# A helical minibinder against a DUF2577 protein

An aspartate sits on a strand of the DUF2577 domain-containing protein from Anaerotruncus colihominis, a negative charge in a site otherwise rich in leucine. Our binder, a 63-residue miniprotein, lays its first two helices across this surface. All structures here are computed, and each change in binding reflects how a prediction model rates the interface, with nothing measured.

Target sequence: MYNETDLAAAIRRLAIGAVECGKPSALCYGTVLSAAPLRVQVDEKLVLGSAQLALSSLVSNFSVEMQVRHETDEAEGHRHAYEGKKEFTVLMGLAPGEKVALLRAQGGQQYYILDRVR

Starting binder: DNLEKSKKKYLKGFVEPLRAAKKVSPELAKLFLENHLRVARIIGSEDLIKEVIKEYKRVMKEN

A model of the two together, with the target as the first chain:
Amino acid sequence: MYNETDLAAAIRRLAIGAVECGKPSALCYGTVLSAAPLRVQVDEKLVLGSAQLALSSLVSNFSVEMQVRHETDEAEGHRHAYEGKKEFTVLMGLAPGEKVALLRAQGGQQYYILDRVR
Amino acid sequence: DNLEKSKKKYLKGFVEPLRAAKKVSPELAKLFLENHLRVARIIGSEDLIKEVIKEYKRVMKEN
Repeated sequence: MYNETDLAAAIRRLAIGAVECGKPSALCYGTVLSAAPLRVQVDEKLVLGSAQLALSSLVSNFSVEMQVRHETDEAEGHRHAYEGKKEFTVLMGLAPGEKVALLRAQGGQQYYILDRVR
Repeated sequence: DNLEKSKKKYLKGFVEPLRAAKKVSPELAKLFLENHLRVARIIGSEDLIKEVIKEYKRVMKEN
């Protein structure tokens, strides 16, 4: 019995026909080797770089330009509310060792990283 | 204002992969939506949640 709570479980279910990561499959898993530069291993001998990868917003660093201009905000009270995201701004960014679900784009030249798994 | 720009960037990174996921299956698209809703809740934007659902419905109506 499957207890499916995330995208990885759905991909496993859809691959009941055992369409594993290779060239012909639309869906595969990968392991993040490096975040900067982005490198993801999807096969024993296939490593994708940033040129072949497009990130969904689920795995992108969320960079919010919450510009708190200190001069005008002093009249409005606290203006520092958004400055503090600096240390944990990597809310959605990938880290080495994380496993991701990938979807091969039509044409086979580019992959979407849909989400991290487990 | 900055929240609006951040919302638009987020939605772009949702819609394009969503179309690709839909071509694989409606189930994958639905699970992709669910994960994006979780992120939208972490961000704390009810407006983003509504926009994600709106865009999902729009994409799923496409042929």

Each candidate is made from the current lead, the best design up to that point, and is compared with it.

## Helix 2 and the surface around target L58

The first candidate, F32S, is predicted to impair binding, so the starting design remains the current lead. Binder F32 reaches from helix 2 to target S56, L58 and L114. With serine there, the binder cannot be placed reliably, and there are no new contacts to read. Presumably a small polar group is a poor replacement for a ring lying against leucines.

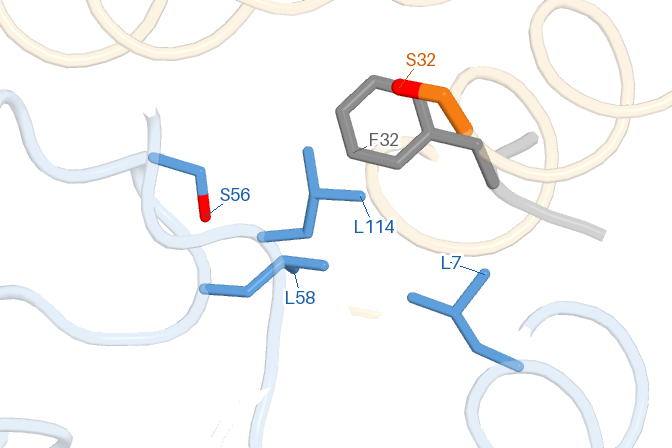
F32S near target L7, S56, L58 and L114, with the old side chain in gray, the new one in orange and the target's residues in blue. Dashes in these pictures mark polar contacts in a single prediction; the text follows the consensus of the predictions, so the two can differ.

N35R, a turn further along, is predicted to improve binding and becomes the current lead. The asparagine rests on target L58 and hydrogen-bonds to the aspartate, D115. Arginine keeps the leucine contact, lies against D115 and forms a salt bridge with it, while binder L3 picks up target E87. The likely benefit is a positive charge for the carboxylate, carried on a stem that suits a nonpolar neighbor.

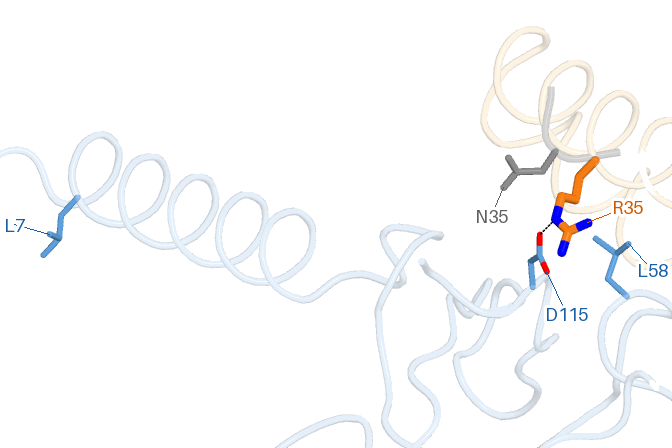
N35R beside target L7, L58 and D115.

With H36A, we expect a much weaker binder, and the histidine stays. It sits against target L58, which alanine only grazes. Cutting the side chain back to a methyl group probably leaves a gap in the interface.

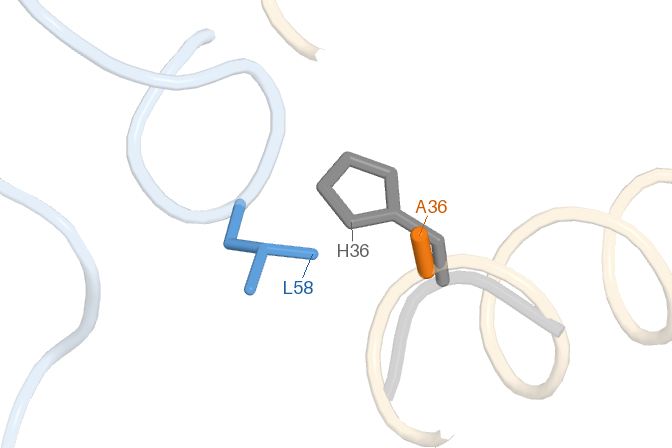
H36A and target L58, with the old binder laid onto the new pose.

## Helix 1 along the target's strands

A21V is predicted to stabilize the complex and is carried forward with R35. The alanine hardly reaches target L103, whereas valine settles against target L114. Elsewhere, binder K23 gains a hydrogen bond to target Q106, and binder V24 and L28 meet target L103 and L7, respectively, although binder E16 leaves target Y112. The extra methyl groups seem to give a better fit to this leucine-rich surface.

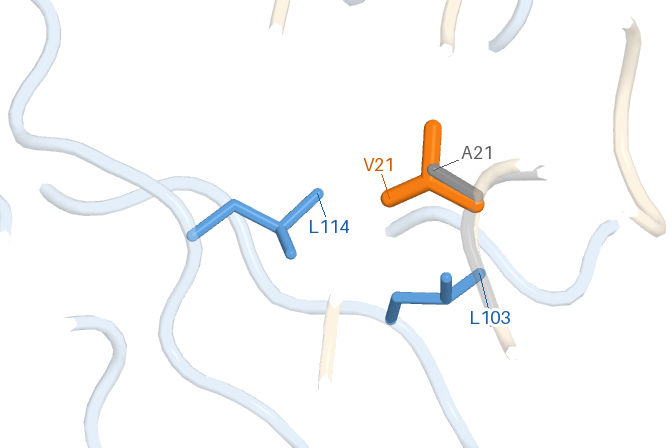
A21V with target L103 and L114, the old binder superimposed on the new pose.

K23Q leaves predicted binding about the same and is not kept. Glutamine gives up the lysine's hydrogen bond to target Q106 and finds no lasting partner. That bond therefore seems to be worth little, which suggests that the gain from A21V comes mainly from nonpolar packing.

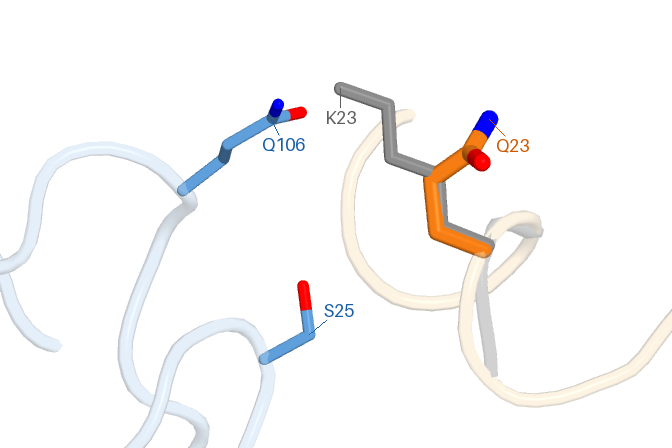
K23Q shown with target S25 and Q106.

Near the start of helix 1, L3V also makes little difference to expected binding, so the current lead stands. Both leucine and valine lean on target E65, and this contact apparently has no need of the longer side chain.

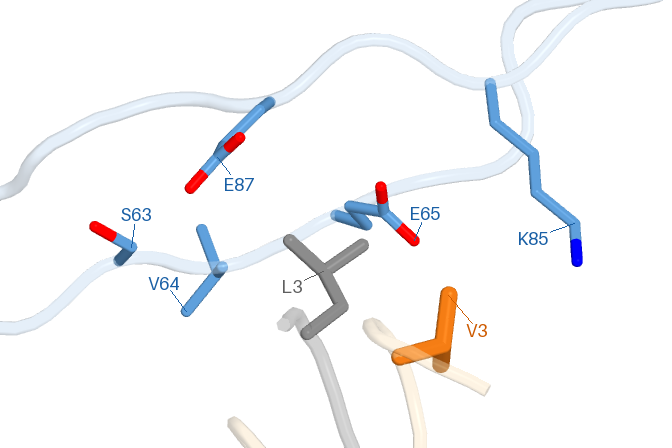
L3V alongside target S63, V64, E65, K85 and E87.

## Helix 1 at the target's S56–L58 loop

P17I is predicted to destabilize the complex and is set aside. Isoleucine touches target S56 and Y112 just as proline does, and binder E16 even gains packing and a hydrogen bond with that tyrosine. But binder Y10 and G13 both lose their backbone hydrogen bonds to target S57, and binder A20 comes off target L103. My reading is that the compact proline ring lets the helix sit where those bonds can form.

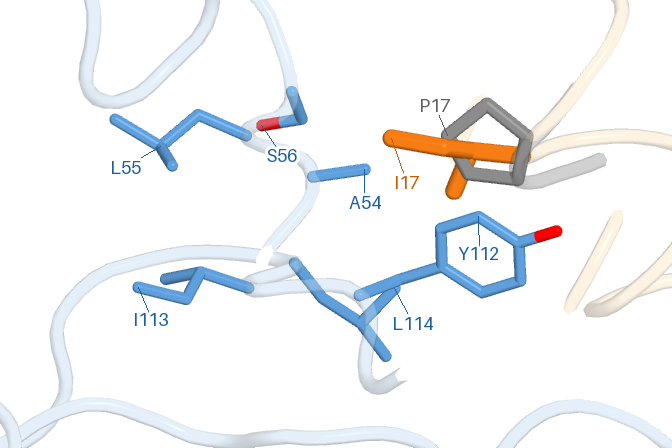
P17I among target A54, L55, S56, Y112, I113 and L114.

One turn earlier, G13I is predicted to impair binding severely, and glycine is retained. Its backbone hydrogen-bonds directly to the backbone of target S57. Isoleucine preserves that bond and adds packing against target S56 and S57, but the surroundings rearrange. Binder Y10 loses its backbone bond to target S57, binder H36 trades packing on that serine for a hydrogen bond, binder A20 leaves target L103, and binder I43 meets target M66. Where two backbones approach so closely, a branched side chain probably fits only by shifting the binder.

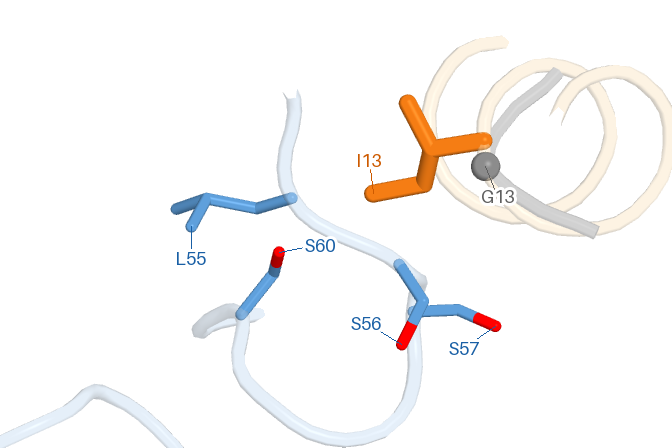
G13I next to target L55, S56, S57 and S60.

The P17K candidate is expected to be a far weaker binder and goes no further. Proline nestles against target S56 and Y112, but the lysine variant gives no trustworthy arrangement of the complex, so contacts cannot explain the result. A long, charged side chain may simply be hard to accommodate here.

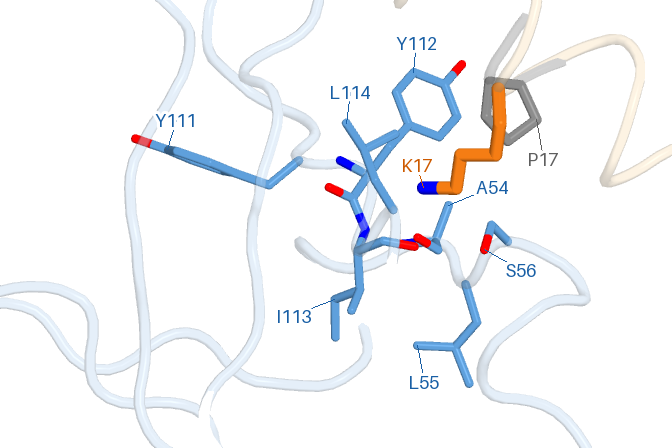
P17K laid onto the earlier design's pose, with target A54, L55, S56, Y111, Y112, I113 and L114.

## Helix 2 facing target L7, L114 and D115

R35N restores the starting asparagine and is predicted to impair binding, so arginine stays. In the current lead, binder R35 runs along target T5, L7, L58 and D115 and forms its salt bridge. Asparagine manages only the L58 contact and a hydrogen bond to the aspartate. Binder L28 also loses target L7 and L14, and binder L31 loses target D6, although binder V39 gains target L58. Both the reach and the charge of arginine appear useful, with or without V21 in the binder.

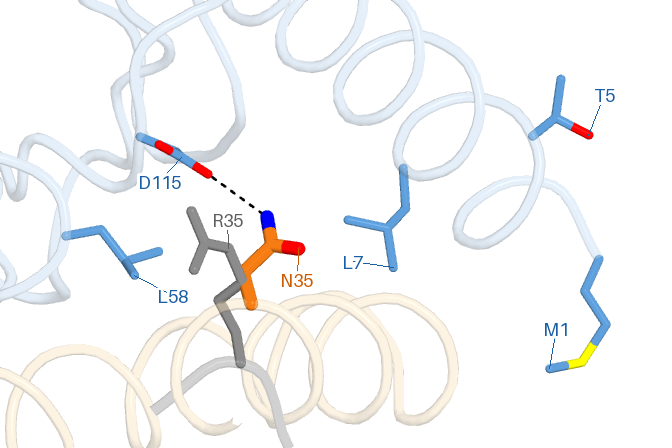
R35N with target M1, T5, L7, L58 and D115.

F32D is predicted to destabilize the complex greatly and is dropped. The phenylalanine ring contacts target L7, S56, L58 and L114, of which aspartate keeps only L7. Binder H36 also slips off target S57. Binder K9 gains a hydrogen bond to the backbone of target N61, and binder E34 moves clear of the like-charged target D6, but these do not compensate. As with serine, the probable cost is lost hydrophobic bulk, now compounded by a charge among leucines.

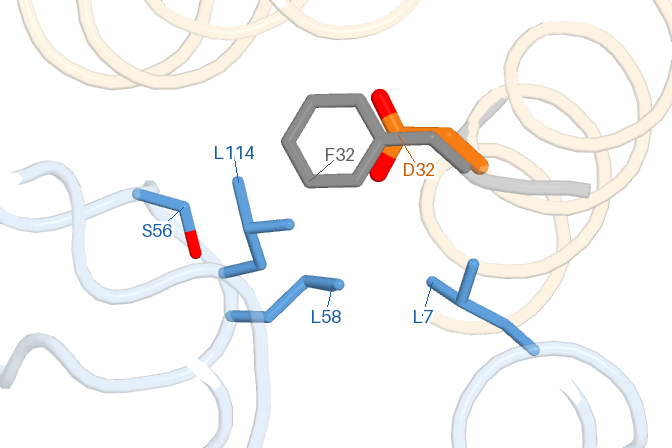
F32D amid target L7, S56, L58 and L114.

## Around target F62 and the adjoining loop

Y10T gives what is expected to be a much weaker binder, leaving the current lead in place. This helix 1 tyrosine lies against target S57 and F62 and makes a backbone hydrogen bond to the serine. Threonine still touches the serine but loses both the bond and the aromatic contact. Binder G13 loses its bond to target S57 too, and binder P17 parts from target S56.

In exchange, binder S6 and V24 reach target F62 and L27, respectively, binder H36 hydrogen-bonds to target S57, and binder E34 draws away from target D6. Since the outcome is still poor, I suspect the large ring helps hold helix 1 in register with the loop.

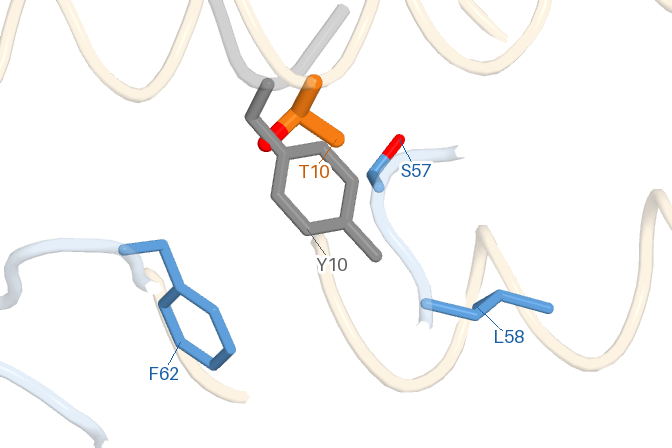
Y10T beside target S57, L58 and F62.

On helix 2, A40L is predicted to improve binding, and it joins V21 and R35 in the current lead. Alanine has no consistent contact with the target, while leucine extends to target F62. No other contacts change, so the simplest explanation is that an aliphatic side chain now covers more of that hydrophobic ring.

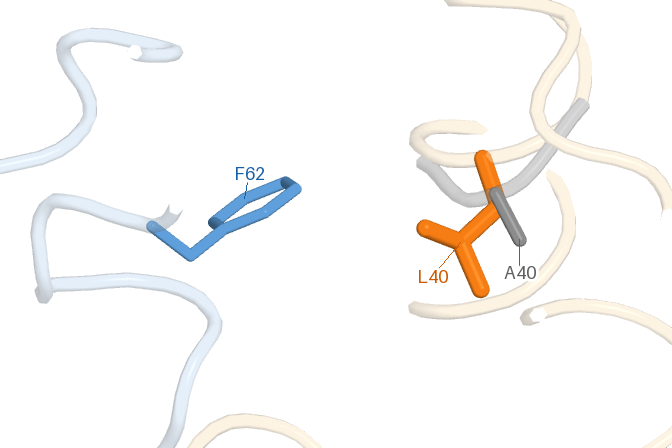
A40L and target F62.

H36I has essentially no effect on predicted binding, and histidine is kept. Both side chains rest against target S57 and L58. Binder S6 gains a hydrogen bond to the backbone of target S63, while binder F32 loses touch with target L114. Set beside H36A, this suggests that the position needs enough bulk to reach the loop, with no particular requirement for an imidazole.

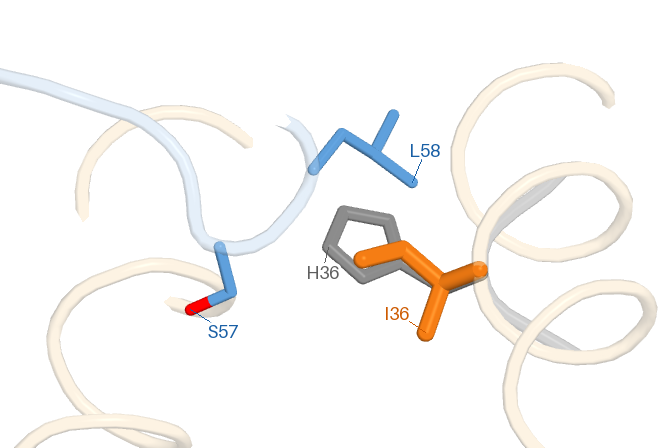
H36I next to target S57 and L58.

Back on helix 1, P17E is predicted to destabilize the complex markedly and is not adopted. Glutamate keeps proline's contacts with target S56 and Y112, adds target L114 and hydrogen-bonds to the backbone of that serine. Binder S6 also bonds to the backbone of target S63. Yet binder Y10 and G13 lose their backbone bonds to target S57, as they do with P17I, and binder F32 leaves target S56. New local contacts seem unable to repay a disturbed fit along the loop, and partly burying a carboxylate may add to the cost.

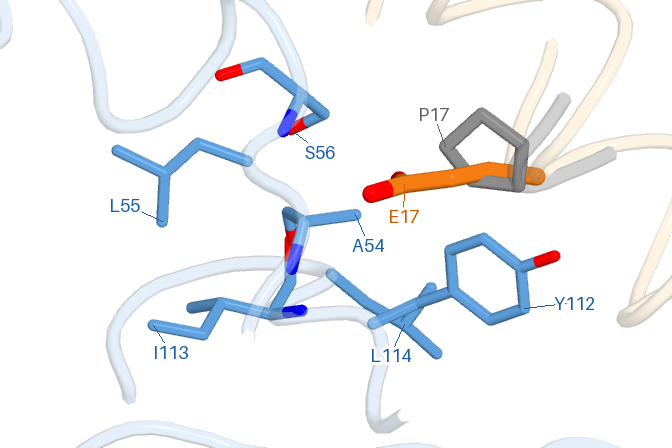
P17E among target A54, L55, S56, Y112, I113 and L114.

## The margins of the interface

With I42A, predicted binding is about unchanged, as is the current lead. Neither isoleucine nor alanine at this helix 2 position makes persistent contact with the target, which probably explains why the lost bulk matters so little.

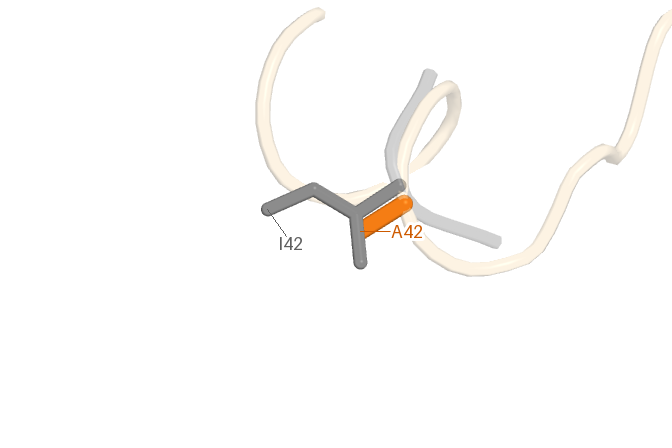
I42A, with no target residue close enough to be drawn.

D1S is expected to bind about as well as the current lead and is not carried forward. The residue sits in the loop at the binder's N terminus, where neither aspartate nor serine engages the target in a sustained way.

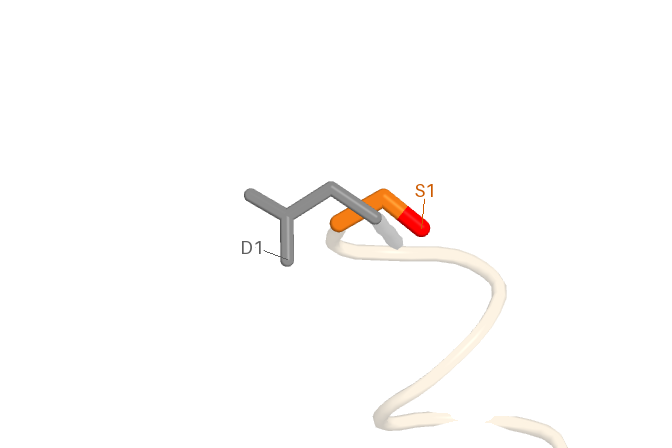
D1S, with no target residue near enough to show.

## The interface as a whole

The best design overall is A21V+N35R+A40L. It is predicted to be a far stronger binder than the start, and its interface is modelled with confidence.

Final binder: DNLEKSKKKYLKGFVEPLRAVKKVSPELAKLFLERHLRVLRIIGSEDLIKEVIKEYKRVMKEN

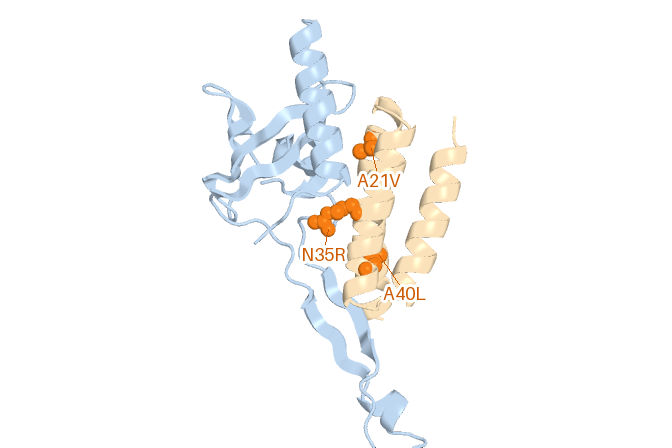
The whole final complex, with the target in pale blue, the binder in pale orange and the side chains that differ from the start as orange spheres.

The predictions favor a binder that holds helix 1 close to the target's S56–L58 loop. That means tyrosine at binder position 10, glycine at 13 and proline at 17, a combination that preserves the backbone hydrogen bonds to target S57. On helix 2, they favor a large hydrophobic ring at 32 among target L7, L58 and L114, an arginine at 35 to pair with target D115, and a space-filling side chain at 36, where histidine and isoleucine serve about equally. Nonpolar side chains that reach a little further than alanine help at binder positions 21 and 40, with valine meeting target L114 and leucine meeting target F62.

Binder positions 1, 3, 23 and 42 are indifferent to the substitutions tried. What the predictions disfavor is a small polar or acidic residue at 32, trimming the side chain at 10 or 36, adding bulk at 13, and replacing the proline at 17, even when the replacement makes extra contacts of its own.